Designing an antibody against a plant peptidase A1 domain

An aspartate, in the Asp-Ser-Gly motif familiar from pepsin-like proteases, marks this site on a peptidase A1 domain-containing protein from flowering plants. The binder is an antibody Fv. All structures and binding outcomes here are computed, and none has been tested experimentally.

Target: MSRRLYHKYYSPGPANIFSGGNLVGKNFQMILDSGSSYTYFTSQLYGALLLMVQKDLSGKPLNVAPEEHALPRCWKGTKPFKSVADVRSYFKPLALTFGQGKRATQLDIPPEGYLIVAKSGNVCLGILNGTEAGLHDFNIIGDISVQDLAVIYDNEKEQIGWARANCNIRPKFATASLR

Starting antibody: VH: QVQLVQSGAEVKKPGSSVKVSCKASGGSLDITAIGWVRQAPGQGLEWVGSVVLRFGSANYARKFQGRVTITADKSSNIAYMELTSLRFEDTAVYYCARLILRVSPSSPTTAYKIINVWGQGTTVTVSS VL: QSALTQPPSASGSPGQSVTISCTGTYNDVGDYDVVSWYQQHAGKVPKLMIFEVKYRPSGVPDRFSGSKSGNTASLTVSGLQAEDEADYYCSSYNRKLRIFVFGGGTKLTVL

H: and L: mark the antibody's heavy and light chains, each numbered sequentially. Residues without a prefix, such as that aspartate, D33, are the target's.

1. H:I114, in CDR-H3, grazes H69. What's your call on H:I114F: keep, cut, or indifferent? Cut; predicted binding worsens greatly. The phenylalanine packs on H69, but L:F51 loses its own contact there and H:S28 loses a hydrogen bond to Y38. The ring may displace a neighbour that already serves this histidine.

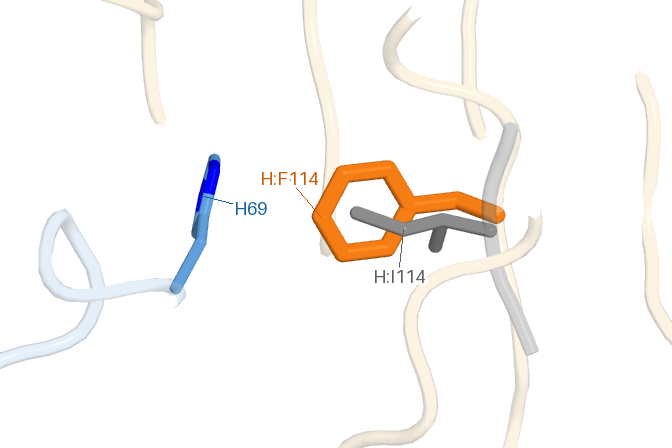
H:I114F beside H69, with the old side chain gray, the new one orange and target residues blue. Dashes in these pictures mark polar contacts in a single prediction; the text counts only contacts that most of the models share.

2. H:S28, in CDR-H1, hydrogen-bonds to Y38, while H:K113, in CDR-H3, skims E132. What is the predicted effect of H:S28N/H:K113Y on binding? Positive. The asparagine keeps the bond and also packs on Y38, and the tyrosine hydrogen-bonds to the backbone of E132. Either gain could be responsible. Both substitutions enter the running best.

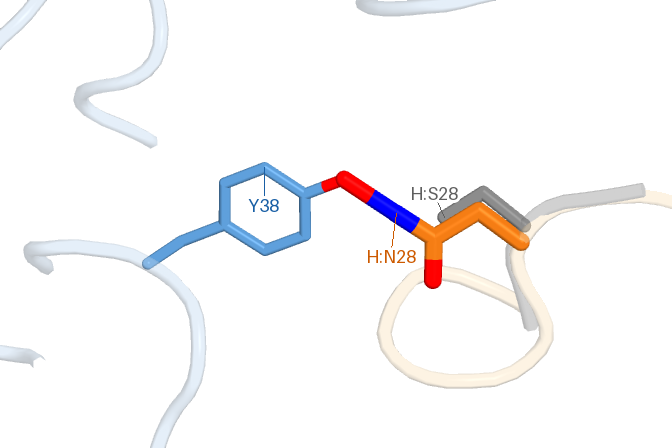
H:S28N beside Y38.

3. H:L101, in CDR-H3, rests on P72 and E132, and L:Y55, in CDR-L2, on P66. Is the effect of H:L101Y/L:Y55F on affinity positive, negative, or null? Negative, as modelled, so the pair is dropped. Both residues keep their partners, and H:Y101 adds a hydrogen bond to N129, though H:P108 leaves Q54. The contacts do not clearly explain the decline.

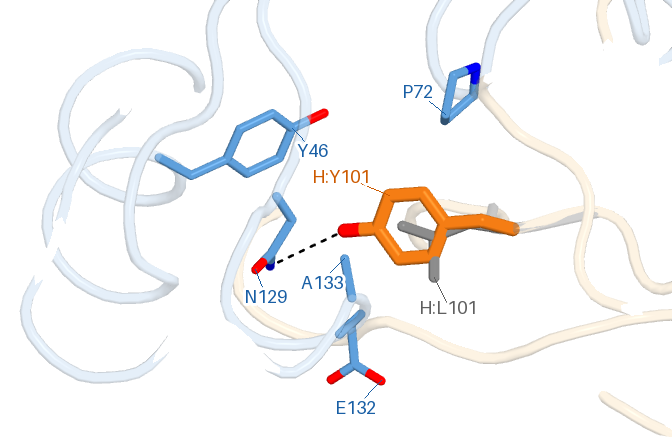
H:L101Y among Y46, P72, N129, E132 and A133.

4. H:F55, in CDR-H2, lies against Y40 and L135, and H:R102, in CDR-H3, hydrogen-bonds to the backbone of P66 and E68. What do you expect H:F55P/H:R102L to do to complex formation? It is predicted to be strongly disfavoured, and the pair is discarded. No reliable bound arrangement emerges. Proline lacks the ring's reach and leucine's side chain cannot donate hydrogen bonds, so either could be the cause.

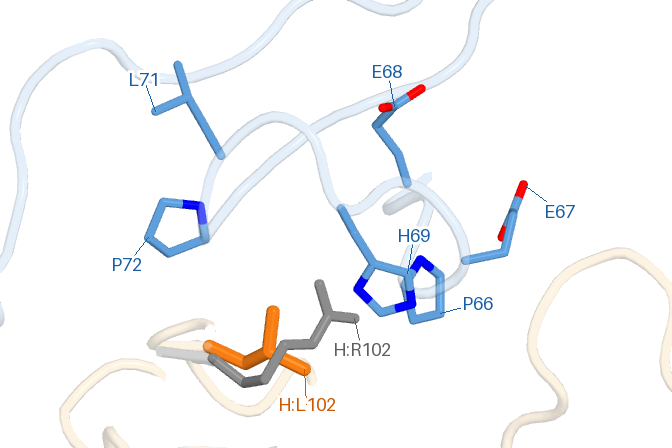
H:R102L beside P66, E67, E68, H69, L71 and P72.

5. H:P105, in CDR-H3, only brushes V64, P66 and R73. With H:P105D, does the binder hold onto the target any differently? Not really; the predicted hold is about the same, and proline stays. The aspartate forms a salt bridge with R73, but the cost of shedding water and losing proline's rigidity may cancel that gain.

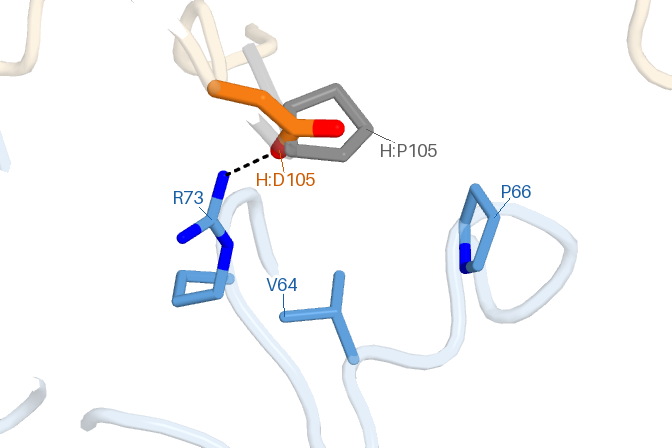
H:P105D near V64, P66 and R73.

6. In CDR-L2, L:E52 lightly touches P66 and L:Y55 packs against it. Would you keep L:E52L/L:Y55G, cut it, or shrug? Cut it; computed binding is much worse. Neither new residue stays in contact with the target, and the CDR-H3 contacts rearrange. Losing an aromatic face against proline is a plausible cause, though L:E52L may contribute.

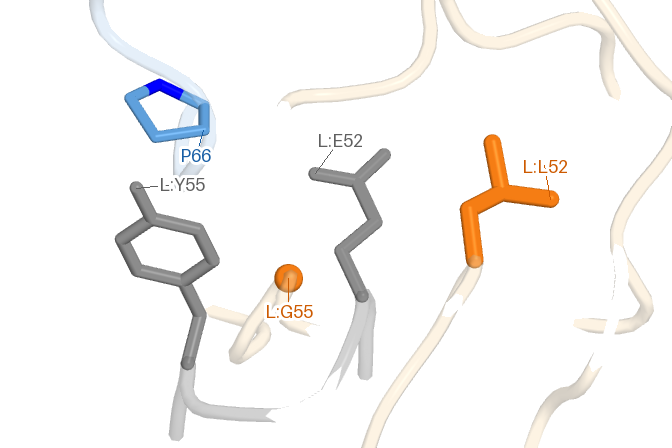
L:Y55G and L:E52L near P66.

7. H:V103, in CDR-H3, nestles among Y46, L50, P72 and R73. What verdict describes the predicted effect of H:V103Y on binding? Negative, and severely so; valine remains. The modelled complex no longer settles convincingly. A space that fits valine is probably too tight for an aromatic ring.

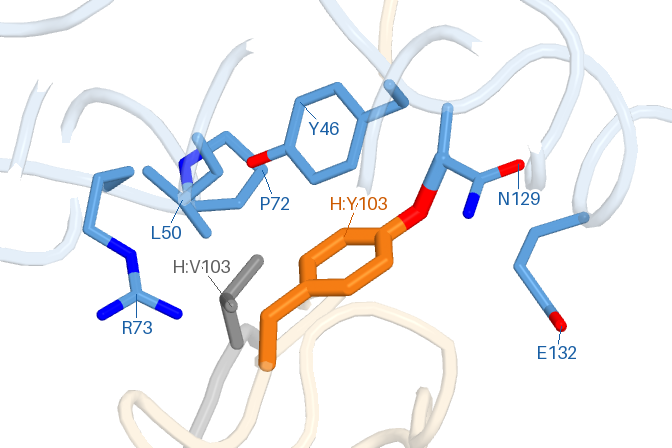
H:V103Y among Y46, L50, P72, R73, N129 and E132.

8. H:I31, in CDR-H1, packs on Y38, L71 and L128, while H:R102 binds the backbone of P66 and E68. Is the effect of H:I31T/H:R102D on affinity positive, negative, or null? Sharply negative in the prediction, so neither is kept. The binder's placement becomes uncertain. Threonine offers the hydrophobic patch less surface, and aspartate may be repelled by backbone carbonyls and the acidic E67 and E68.

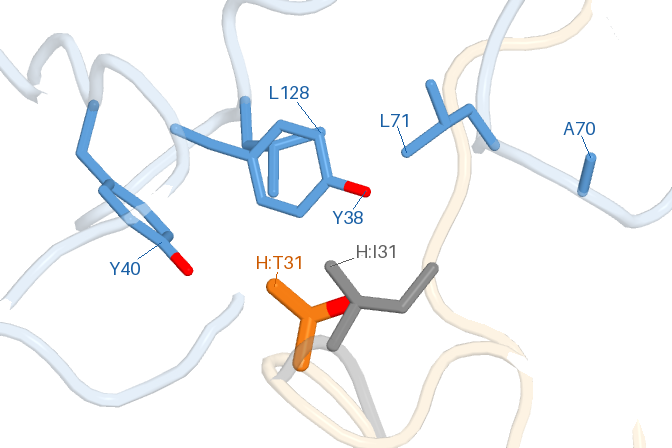
H:I31T, laid onto the earlier design's pose, near Y38, Y40, A70, L71 and L128.

9. H:F55 covers Y40 and L135, and H:L101 contacts P72 and E132. Can you predict how H:F55L/H:L101V affects complex formation? It is expected to be heavily disfavoured, and the running best stands. No trustworthy bound structure results. Both side chains stay hydrophobic but shrink, which suggests that reach or shape matters at one or both positions.

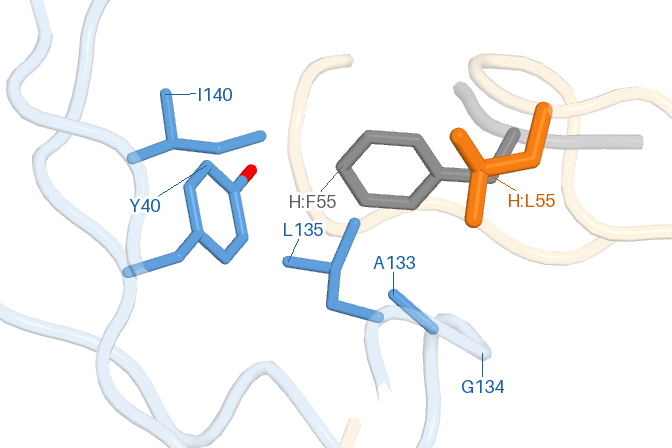
H:F55L near Y40, A133, G134, L135 and I140.

10. H:N116, in CDR-H3, makes glancing contact with H69. Does H:N116D change the binder's grip? Yes, it is predicted to loosen, so asparagine stays. The aspartate touches H69 just as faintly, and H:P108 slips off Q54. The new charge may disturb the loop, but the local contacts offer no explanation.

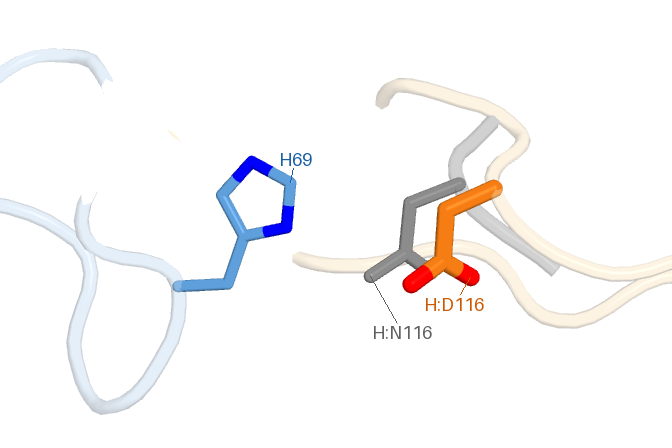
H:N116D beside H69.

11. H:D30, in CDR-H1, hydrogen-bonds to S37 and leans on Y38, while H:V103 sits among Y46, L50, P72 and R73. Is H:D30N/H:V103F one to keep, cut, or feel indifferent about? Cut; modelled binding falls steeply. There is no dependable bound pose. Step 7 makes the aromatic ring the likelier cause, leaving the effect of H:D30N unknown.

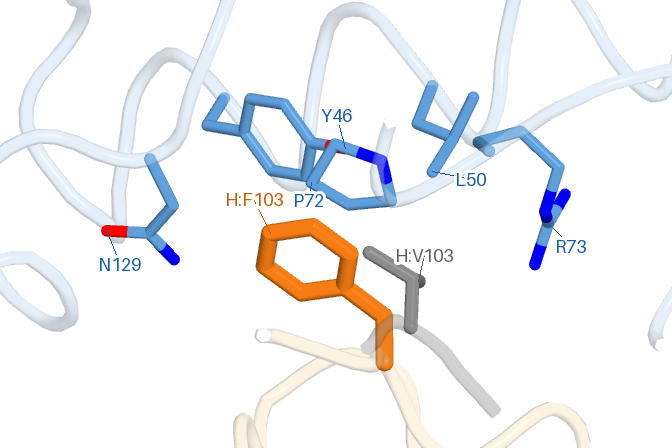
H:V103F, laid onto the earlier design's pose, among Y46, L50, P72, R73 and N129.

12. H:F55 spans Y40 and L135, and H:R102 reaches the backbone of P66 and E68. How is H:F55I/H:R102N predicted to affect binding? Negatively, and the pair is set aside. The isoleucine keeps L135 but misses Y40, while the asparagine merely skirts P66 and P72, without arginine's hydrogen bonds. Both seem too short, though their separate costs are unknown.

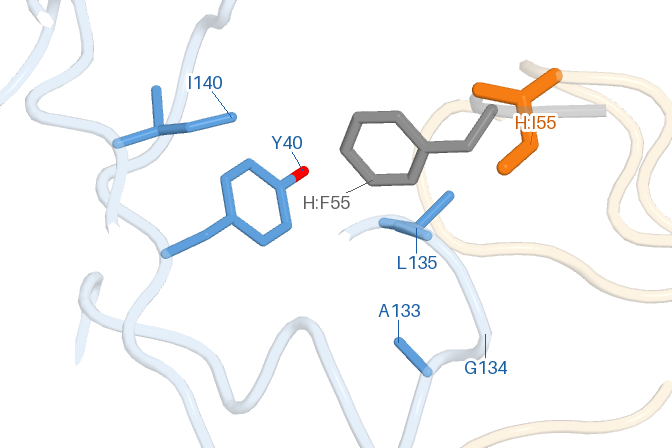
H:F55I near Y40, A133, G134, L135 and I140.

13. H:D30 bonds to S37 and packs against Y38. Is the effect of H:D30E on affinity positive, negative, or null? Positive, by the prediction, and glutamate joins the running best. It hydrogen-bonds to Y40 and to both the side chain and backbone of S37, packing along S36, S37 and Y38. H:R54 also gains a bond to S36. The extra methylene probably brings the same charge within reach of more donors.

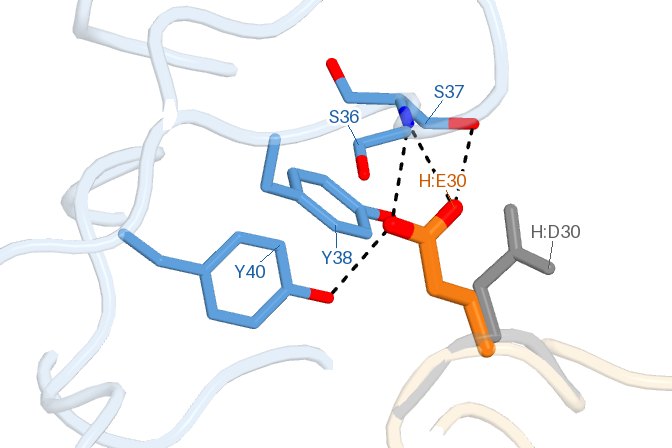
H:D30E beside S36, S37, Y38 and Y40.

14. H:V103 now packs on Y46 and P72, while L:V34, in CDR-L1, has no lasting target contact. What do you predict for complex formation with H:V103T/L:V34I? It is computed to be essentially unaffected, so neither is adopted here. Threonine hydrogen-bonds to Y46, and its backbone bonds to that of P72; the isoleucine stays clear of the target. Threonine's valine-like shape probably explains why it fits.

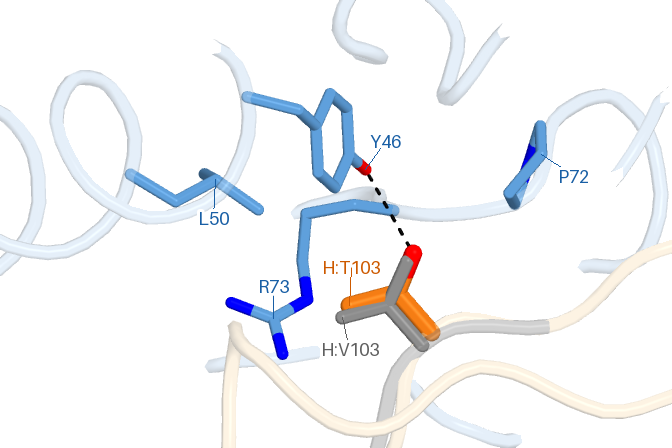
H:V103T among Y46, L50, P72 and R73.

15. H:L101 now touches P72, E132 and A133. If we swap in H:L101M, does the binder hold on any differently? Not appreciably, in the model, and leucine is retained. Methionine keeps E132 and A133 but gives up P72. A flexible hydrophobic side chain of similar size seems an adequate stand-in.

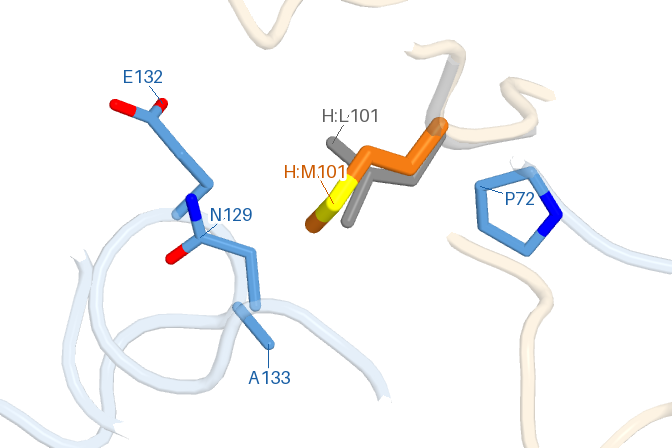
H:L101M near P72, N129, E132 and A133.

16. H:V103 rests on Y46 and P72, and H:A111, also in CDR-H3, on E132. What's your call on H:V103T/H:A111T: keep, cut, or indifferent? Keep; predicted binding improves, and both enter the running best. H:T103 again bonds to Y46 and the P72 backbone, while H:T111 packs on Y46 and N129 and hydrogen-bonds to N129. Comparison with step 14 points to H:A111T, but the threonines may cooperate, and that step also carried L:V34I.

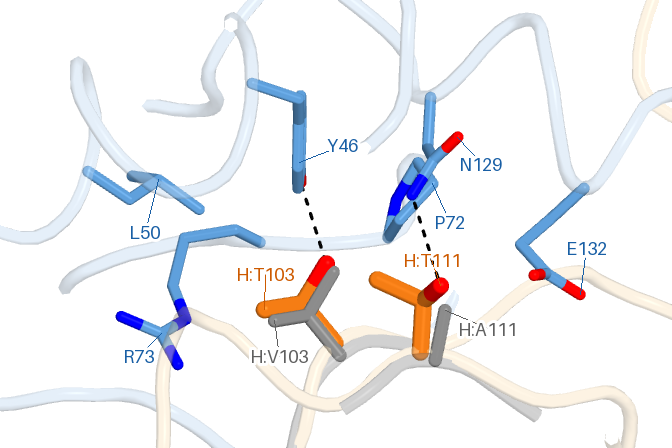
H:V103T/H:A111T among Y46, L50, P72, R73, N129 and E132.

The best design overall carries H:S28N/H:D30E/H:V103T/H:A111T/H:K113Y. It is predicted to bind far better than the starting antibody, with a confidently modelled interface.

Final antibody: VH: QVQLVQSGAEVKKPGSSVKVSCKASGGNLEITAIGWVRQAPGQGLEWVGSVVLRFGSANYARKFQGRVTITADKSSNIAYMELTSLRFEDTAVYYCARLILRTSPSSPTTTYYIINVWGQGTTVTVSS VL: QSALTQPPSASGSPGQSVTISCTGTYNDVGDYDVVSWYQQHAGKVPKLMIFEVKYRPSGVPDRFSGSKSGNTASLTVSGLQAEDEADYYCSSYNRKLRIFVFGGGTKLTVL

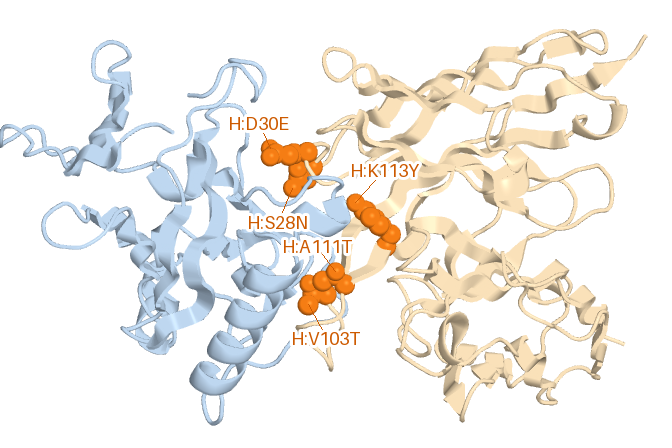
The whole final complex, with the target pale blue, the binder pale orange and side chains that differ from the start as orange spheres.

What does this target want? Along S36 to Y40, the predictions favor polar side chains that both pack and hydrogen-bond: glutamate at H:30 and, less certainly, asparagine at H:28. Nearby, H:R54 pairs with D33, although no step tests it. The preferred designs keep hydrophobic H:I31 on Y38 and L71, aromatic H:F55 on Y40 and L135, and aromatic L:Y55 on P66.

In CDR-H3, the predictions favor leucine or methionine at H:101, arginine at H:102 for the backbone of P66 and E68, and compact threonines at H:103 and H:111 for Y46 and N129. H:Y113 and the untested L:R98 engage E132.

The modelled results argue against aromatic rings at H:103, phenylalanine at H:114 and aspartate at H:116. They also discourage shrinking H:I31, H:F55, H:L101, H:R102 or L:Y55, though that evidence comes from paired substitutions. A new salt bridge or hydrogen bond does not by itself promise better predicted binding.